Designing a minibinder against a stress-response A/B barrel protein

A binder for this stress-response A/B barrel domain-containing protein has to satisfy a surface of mixed chemistry. The site is mostly helical, with acidic side chains at one end, small nonpolar ones in the middle, and larger hydrophobic groups where the helices meet the strands. Covering nonpolar surface is generally favorable, but any polar group shielded from water along the way needs a new partner.

The target sequence is: MIKHIVFFKLKDRAPEKVQETVAVLRNMEGKIPQLLSIEVGADIIRSERSFDIALVTVVASLDDLQAYQVHPEHKKVIAHINEVKEVSYAVDYEI

The starting 72-residue minibinder is: MSDREIIRLASAIVREFEEARRRGRMKGASEDDIDALEQQLRALAADLPPENQAIVDGYIDVLYSDDGFPNF

Co-folded model of the target and the binder:
């Protein structure tokens, strides 16, 4: 299995905007067969080095990660994220 | 071959192409190479339900994109 972790920093970091994006990400739950688990959290420290949102997902394989990333429900999320994000970074590792 | 197996094969085809392109081991894919891969992917998806065809369409979009797979 692969754990796929993404941190997002938003252009507008107001708590309402952060929660709006959290909801968009959580809306994928139950809609993508390859997505074995999903966790989305808003940062609570809000320090200079903090990002705003963590997306933590589990998929069965690299093939399933790629099917998830191109899935129509994920494409809707990409459209929102590309409008609101300033930057994102990802880590992927085997579990 | 099941729908899940077809989708996995399509993913593997595009991943290998993307890895070669990203590492600079291709001089830039020719239009003929990409067209051949697209035709192969469309043949694999020909009998899939519309939802699963949309996934393969996403892989085809990756072939024509300079950005590769989405990063999240």
């Amino acid at each position: 299995m692969i754990k796929h972790i993404v941190f997002f920093k938003l252009k507008d970091r107001a708590p309402e905007k952060v929660q709006e994006t959290v909801a968009v990400l959580r809306n994928m739950e139950g809609k993508i067969p390859q997505l074995l688990s999903i966790e989305v959290g808003a940062d609570i420290i809000r320090s200079e080095r903090s990002f705003d949102i963590a997306l933590v997902t589990v998929v069965a394989s690299l093939d399933d990660l790629q099917a998830y990333q191109v899935h129509p429900e994920h494409k809707k999320v990409i459209a929102h994220i590309n409008e609101v994000k300033e930057v994102s970074y990802a880590v992927d590792y085997e579990i | 071959m099941s729908d899940r197996e077809i989708i996995r094969l399509a993913s593997a085809i595009v991943r290998e192409f993307e890895e070669a392109r990203r590492r600079g081991r291709m001089k830039g894919a020719s239009e003929d190479d990409i067209d051949a891969l697209e035709q192969q992917l469309r043949a694999l998806a020909a009998d899939l339900p519309p939802e699963n065809q949309a996934i393969v369409d996403g892989y085809i979009d990756v072939l024509y994109s300079d950005d590769g797979f989405p990063n999240f």

In the starting model, the binder's first helix presents R4, R8, S11 and R15 to the target stretch from L62 to Q66, including the acidic D63 and D64. Its third helix lies across target A67, V70, H71 and P72, and its tail reaches toward the strands. All structures and outcomes described here come from computation, and none has been measured in an experiment. Each mutant is made from, and compared with, the best design so far, called the parent. Mutations always refer to the binder.

Mutant 1. R8H with S11K comes out behind the starting design in the prediction. Both positions are in the first helix, where R8 rests against target D63 and forms a salt bridge with D64, while S11 contacts D63 and hydrogen bonds to Q66. The mutant cannot be placed reliably on the target, so its contacts are unknown. Histidine is shorter than arginine and mostly neutral, and lysine needs much more room than serine. Either could be responsible, and neither is kept.

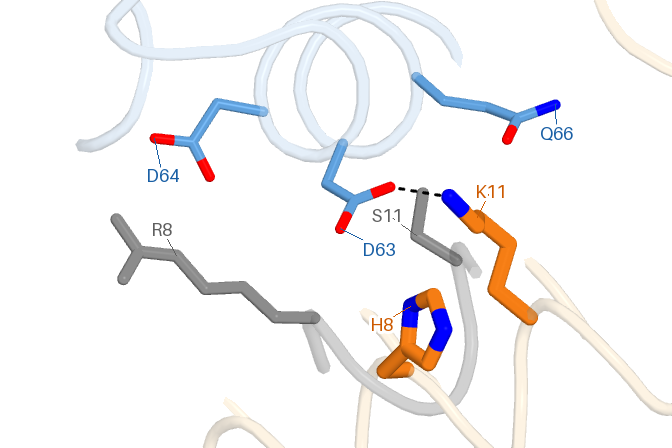
R8H and S11K near target D63, D64 and Q66, with old side chains in gray, new ones in orange and target residues in blue. Each close-up shows one of several predicted models, with close polar atoms joined by dashes; the description keeps to bonds found in a majority of the models.

Mutant 2. S11I also falls behind in the prediction. A branched hydrocarbon replaces the small side chain that sat against target D63 and bonded to Q66, and again no dependable bound arrangement emerges. Crowding would account for both this result and the lysine mutant, though loss of the hydroxyl is also a possible cause at this stage. The parent is unchanged.

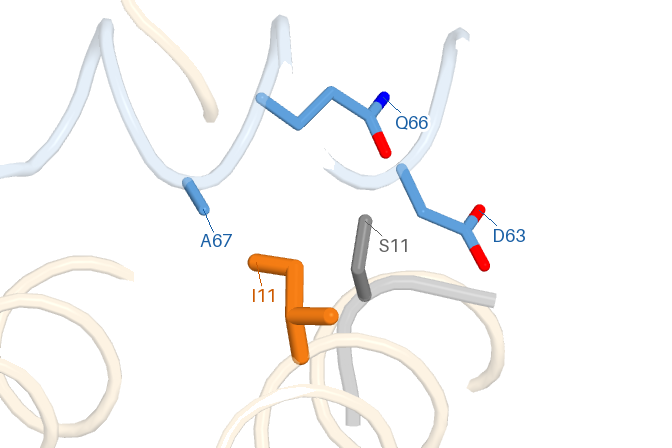
S11I beside target D63, Q66 and A67.

Mutant 3. D67E comes out level with the parent. This binder loop residue makes no lasting contact with the target as either aspartate or glutamate. Lengthening it while preserving its charge appears to matter little, and D67 stays.

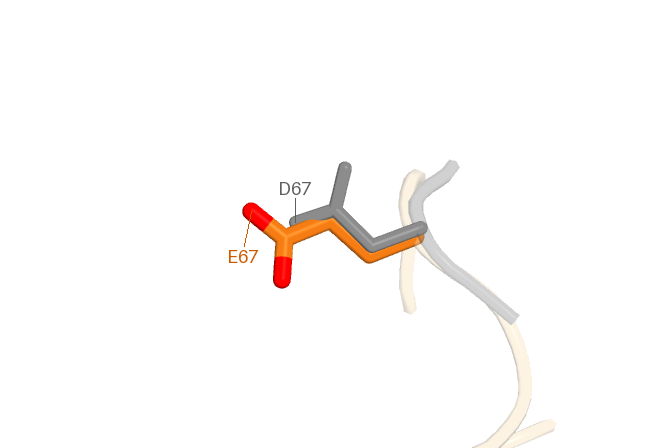
D67E, with no target residue near enough to show.

Mutant 4. With D3E, the design comes out ahead in the prediction. Position 3, near the start of the first helix, does not engage the target before or after. Elsewhere, the model loses the salt bridge from binder R8 to target D64, along with the contacts of binder A54 with P72 and binder I55 with A67. The contacts therefore do not explain the gain. Glutamate generally suits a helix better than aspartate does, so an effect on the binder's own fold is conceivable. This mutant becomes the parent.

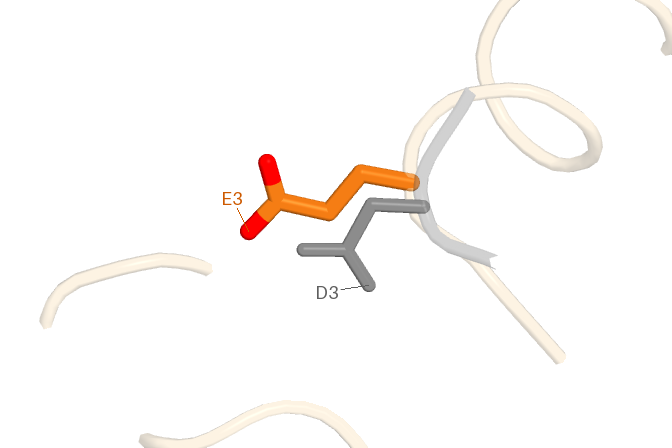
D3E, which lies too far from the target for any of its residues to appear.

Mutant 5. The pair D61L and F69L lands far behind in the prediction. In the parent, D61 in the third helix forms a salt bridge with target K75, and F69 in the tail lies against target Q66 and V70. The mutant has no trustworthy position on the target. Leucine cannot pair with a lysine's charge, nor can it offer the broad face of an aromatic ring, but the cost cannot be divided between the mutations. Both are dropped.

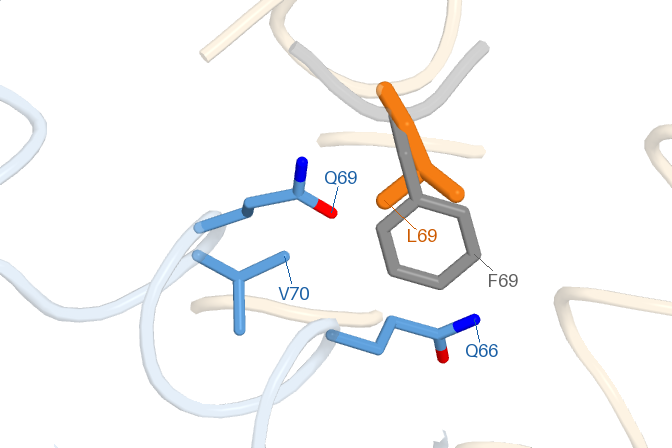
F69L near target Q66, Q69 and V70.

Mutant 6. V62S comes out far behind as well. Binder V62, in the third helix, only grazes target V70, yet with serine the complex is no longer modelled with confidence. So light a contact hardly explains so large a loss. The valine may help hold the helix and tail in shape, or keep water away from the nonpolar patch around V70. It remains in the parent.

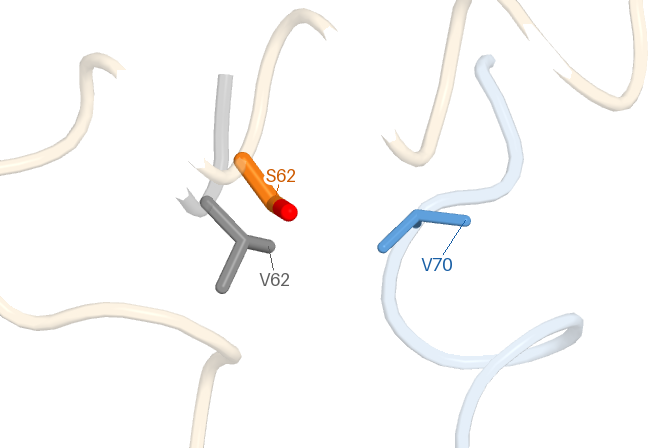
V62S next to target V70.

Mutant 7. For F72Q, the prediction is roughly a tie. The binder's terminal phenylalanine nestles among target V6, F8, H74, I78 and I81, and its backbone hydrogen bonds to H74. Glutamine keeps that bond and the contact with I78, adds a backbone bond to target H4, and also bonds to S88. It gives up the rest of the hydrophobic pocket, and binder Y59 loses contact with target A67. The new polar interactions may offset the lost packing here, but with no net gain, F72 stays.

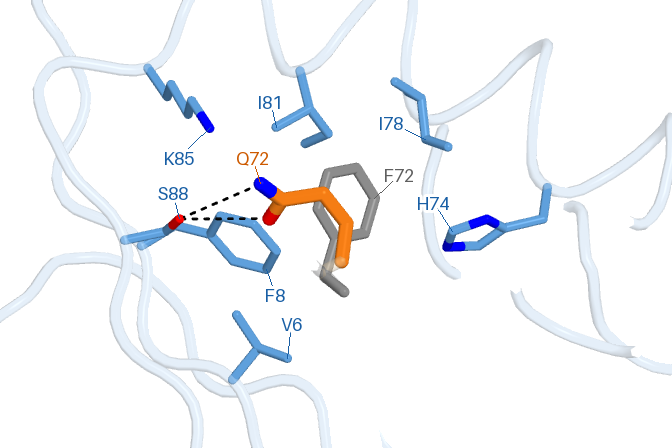
F72Q among target V6, F8, H74, I78, I81, K85 and S88.

Mutant 8. I55V with Y59F comes out far ahead in the prediction. Both lie in the third helix. In the parent, I55 has no stable hold on the target, whereas the smaller V55 meets target A67 and H71. Y59 covers target A67 and V70, and F59 extends that coverage to Q66. Elsewhere, binder R8 regains its salt bridge with D64, A54 returns to P72, and E51 forms a hydrogen bond with H71. Trimming a methyl group and a hydroxyl plausibly lets the helix settle closer to this largely nonpolar surface. Neither mutation is tested alone, so the credit belongs to the pair, and both pass into the new parent.

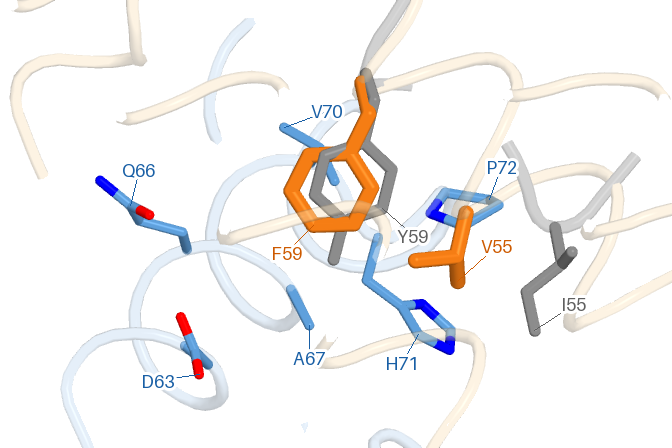
I55V and Y59F facing target D63, Q66, A67, V70, H71 and P72.

Mutant 9. F72Q, made in this new parent, comes out behind. Glutamine again leaves target V6, F8 and I81 while still touching I78. Its backbone now bonds to target H4 and Y68 as well as H74, and binder R4 loses its salt bridge with D64. The added hydrogen bonds apparently do not make up for removing the ring from its pocket. Given the earlier tie, the value of that ring seems to depend on the rest of the interface. The parent keeps F72.

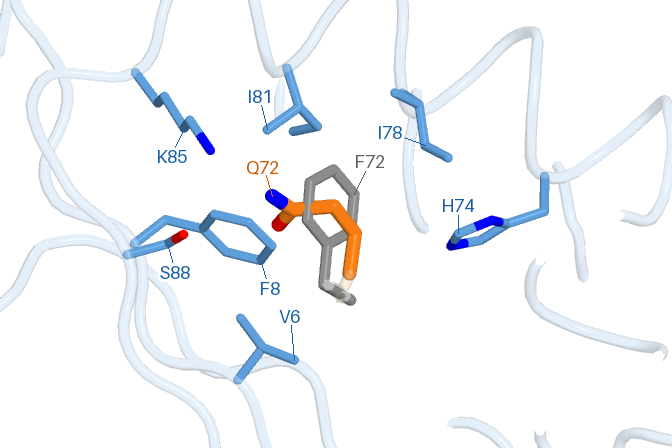
F72Q in the pocket bordered by target V6, F8, H74, I78 and I81.

Mutant 10. Combining S30E with F72Q leaves the design behind in the prediction. Binder position 30 is in a loop and stays clear of the target with either side chain. Q72 makes backbone bonds to target H4 and H74 and touches I78, but lacks the ring's wider packing. Since F72Q alone also trails this parent, it is the likelier cause, and S30E shows no sign of compensating. Neither is retained.

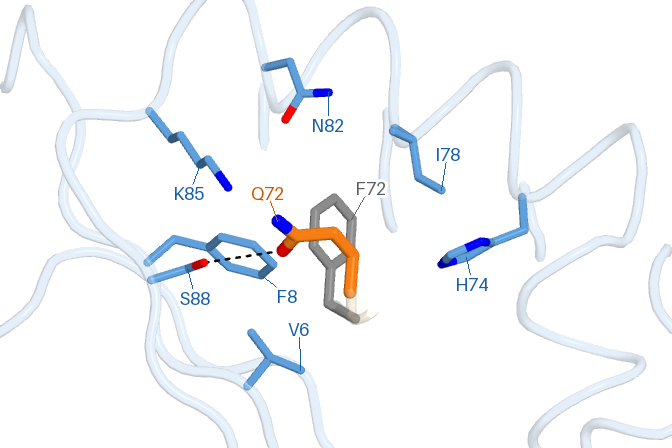
F72Q with target V6, F8, H74, I78, N82, K85 and S88.

Mutant 11. D61E neither gains nor loses ground. The longer acid in the third helix preserves the salt bridge with target K75, probably because lysine is flexible enough to meet a carboxylate at either distance. The parent keeps its aspartate.

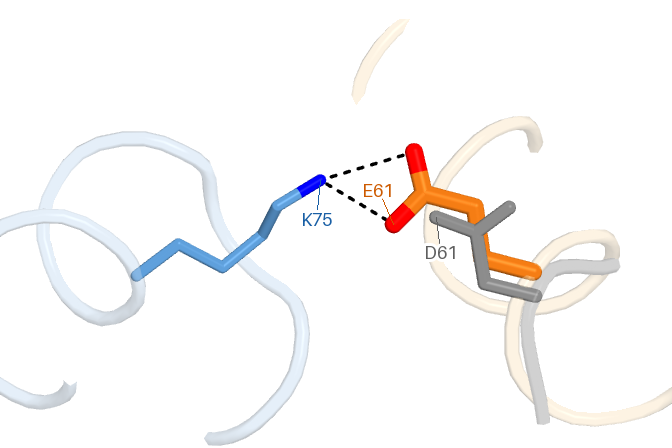
D61E opposite target K75.

Mutant 12. Q40E together with F72Q comes out behind. Position 40, in the binder's second helix, has no persistent target partner before or after it gains a charge. At the tail, Q72 again bonds through its backbone to target H4 and H74 and contacts I78, while abandoning V6, F8 and I81. The result resembles that of F72Q alone and suggests the same cause. Both mutations are discarded.

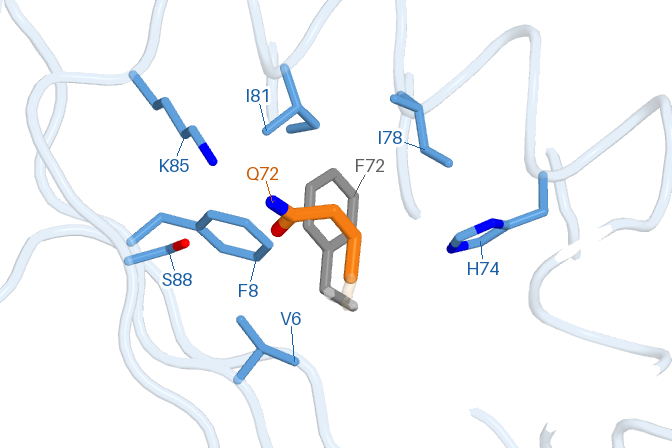
F72Q surrounded by target V6, F8, H74, I78, I81, K85 and S88.

Mutant 13. The prediction puts I7V far behind the parent. I7, in the first helix, brushes target Q34 and A67, while valine reaches only A67. The salt bridge from binder R4 to target D64 and the hydrogen bond from binder E51 to H71 also disappear. Because these changes involve separate binder helices, the missing methyl group may have helped set how the helices sit together against the target. I7 is retained.

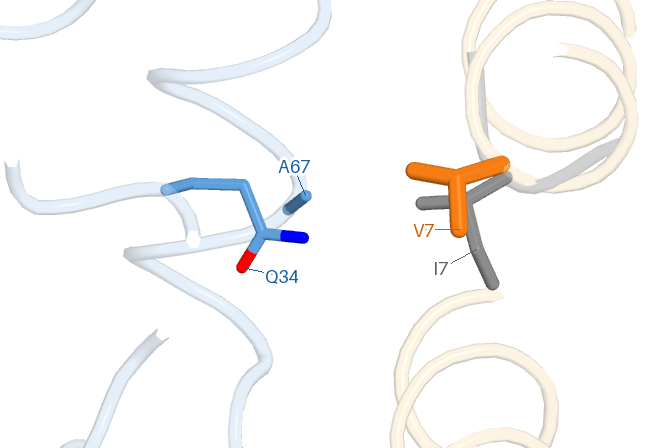
I7V near target Q34 and A67.

Mutant 14. F59R comes out far behind in the prediction. The ring that covers target Q66, A67 and V70 gives way to a flexible, positively charged side chain, and no reliable bound model results. Those target residues offer no negative charge to compensate for burying arginine. Tyrosine and phenylalanine both give modelled complexes, which suggests that this third-helix position suits an uncharged aromatic group. F59 stays.

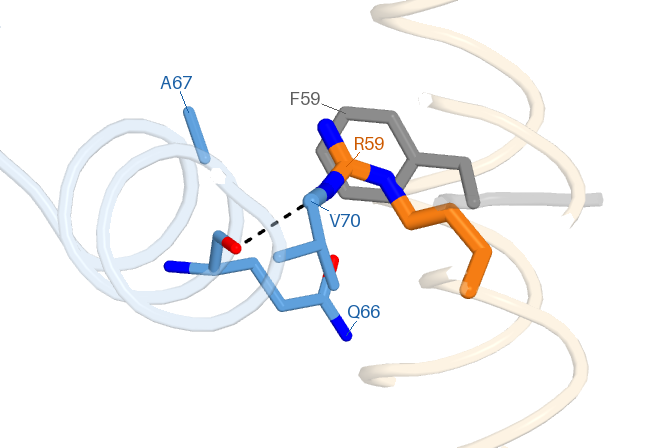
F59R over target Q66, A67 and V70.

Mutant 15. D32A finishes about even with the parent. Neither side chain at this second-helix position engages the target. The salt bridge between binder R4 and target D64 is lost without evident cost, so its loss is unlikely by itself to explain the setbacks in mutants 9 and 13. The mutation is not carried forward.

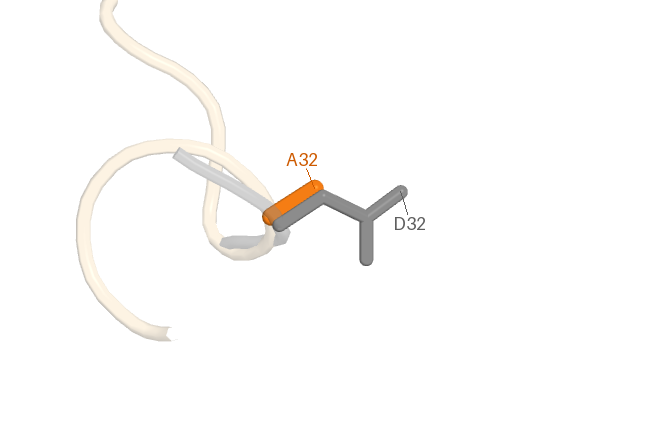
D32A, with no target residue in range.

Mutant 16. D57E makes no appreciable difference to the prediction. Although position 57 belongs to the third helix, neither acid makes a sustained target contact. The substitution that helped at position 3 is thus no general recipe, and D57 remains.

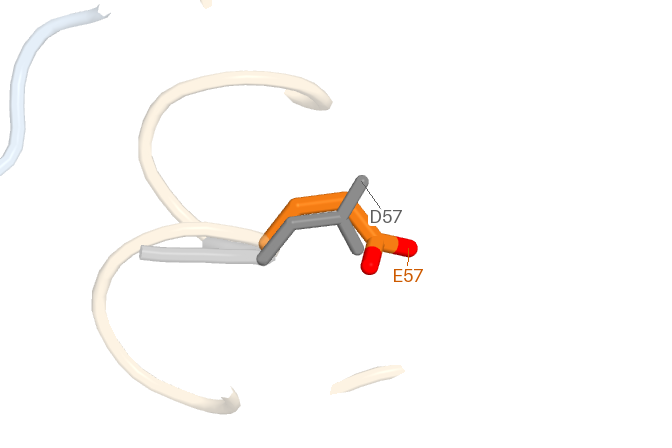
D57E, shown without target residues because none is close.

Mutant 17. D61E paired with F72Q comes out behind in the prediction. E61 maintains the salt bridge to target K75. Q72 touches target I78, bonds to S88 and makes backbone bonds to H4 and H74, but loses the ring's other packing. Here each mutation has been tried separately in the same parent: D61E is neutral and F72Q unfavorable, which points to the lost phenylalanine. The parent stands.

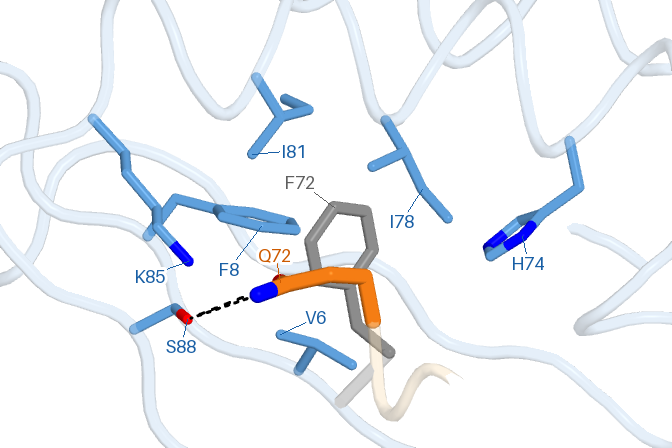
F72Q near target V6, F8, H74, I78, I81, K85 and S88.

Mutant 18. S11A moves the design ahead in the prediction. In the parent, S11 hydrogen bonds to target Q66 and to both the side chain and backbone of D63. Alanine gives up these bonds and simply rests against D63. Serine's bonds may barely repay the cost of taking its hydroxyl out of water, and alanine is also a better helix former. Read alongside the isoleucine and lysine mutants, this suggests that small size matters more here than hydrogen bonding. The mutation is kept.

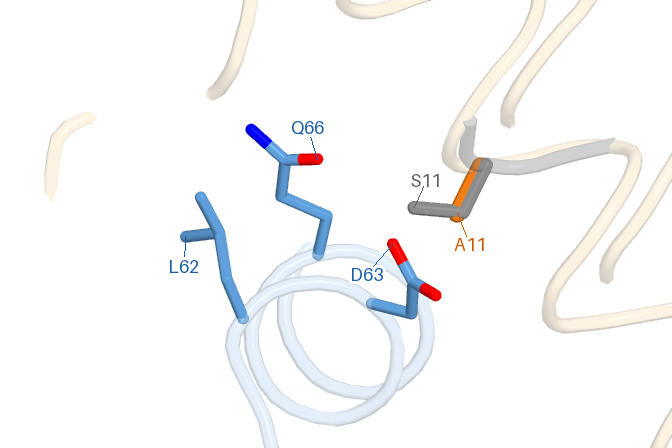
S11A beside target L62, D63 and Q66.

The best design overall is mutant 18, which carries D3E, S11A, I55V and Y59F. It comes out far ahead of the starting design in the prediction, and its interface is modelled with confidence.

Its sequence is: MSEREIIRLAAAIVREFEEARRRGRMKGASEDDIDALEQQLRALAADLPPENQAVVDGFIDVLYSDDGFPNF

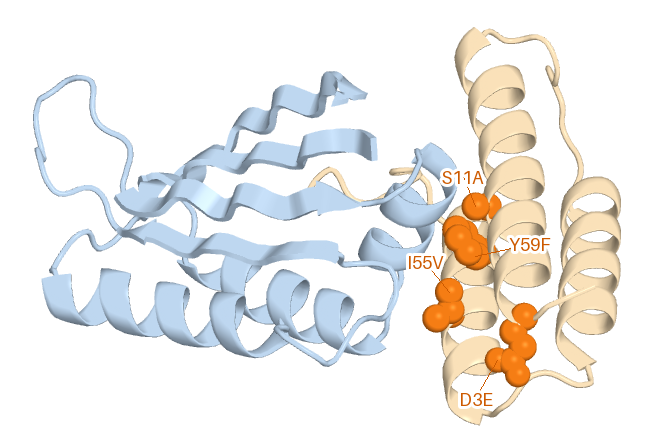
The whole final complex, with the target in pale blue, the binder in pale orange and the side chains that differ from the start as orange spheres.

Against this target, the predictions favor a close-fitting nonpolar center with charged partners at its edges. In the binder's first helix, R8 and R15 pair with target D64 and D63, although R15 is never varied and R8 changes only alongside another mutation. Between them, position 11 does best as alanine. In the third helix, A54, V55 and an aromatic F59 cover the target surface from Q66 to P72, and either acid at position 61 can meet K75. In the tail, F69 and P70 lie along the target helix around Q69 and V70, while position 72 favors phenylalanine for the pocket at V6, F8, H74, I78 and I81.

The predictions argue against bulk at position 11, a positive charge at 59, and trading the terminal ring for glutamine's hydrogen bonds once V55 and F59 are present. They also disfavor replacing D61 and F69 together with leucines, and shrinking I7 or making V62 small and polar, even though those last two residues touch the target only lightly. Away from the interface, glutamate is favored at position 3, while the other substitutions tried offer no predicted gain.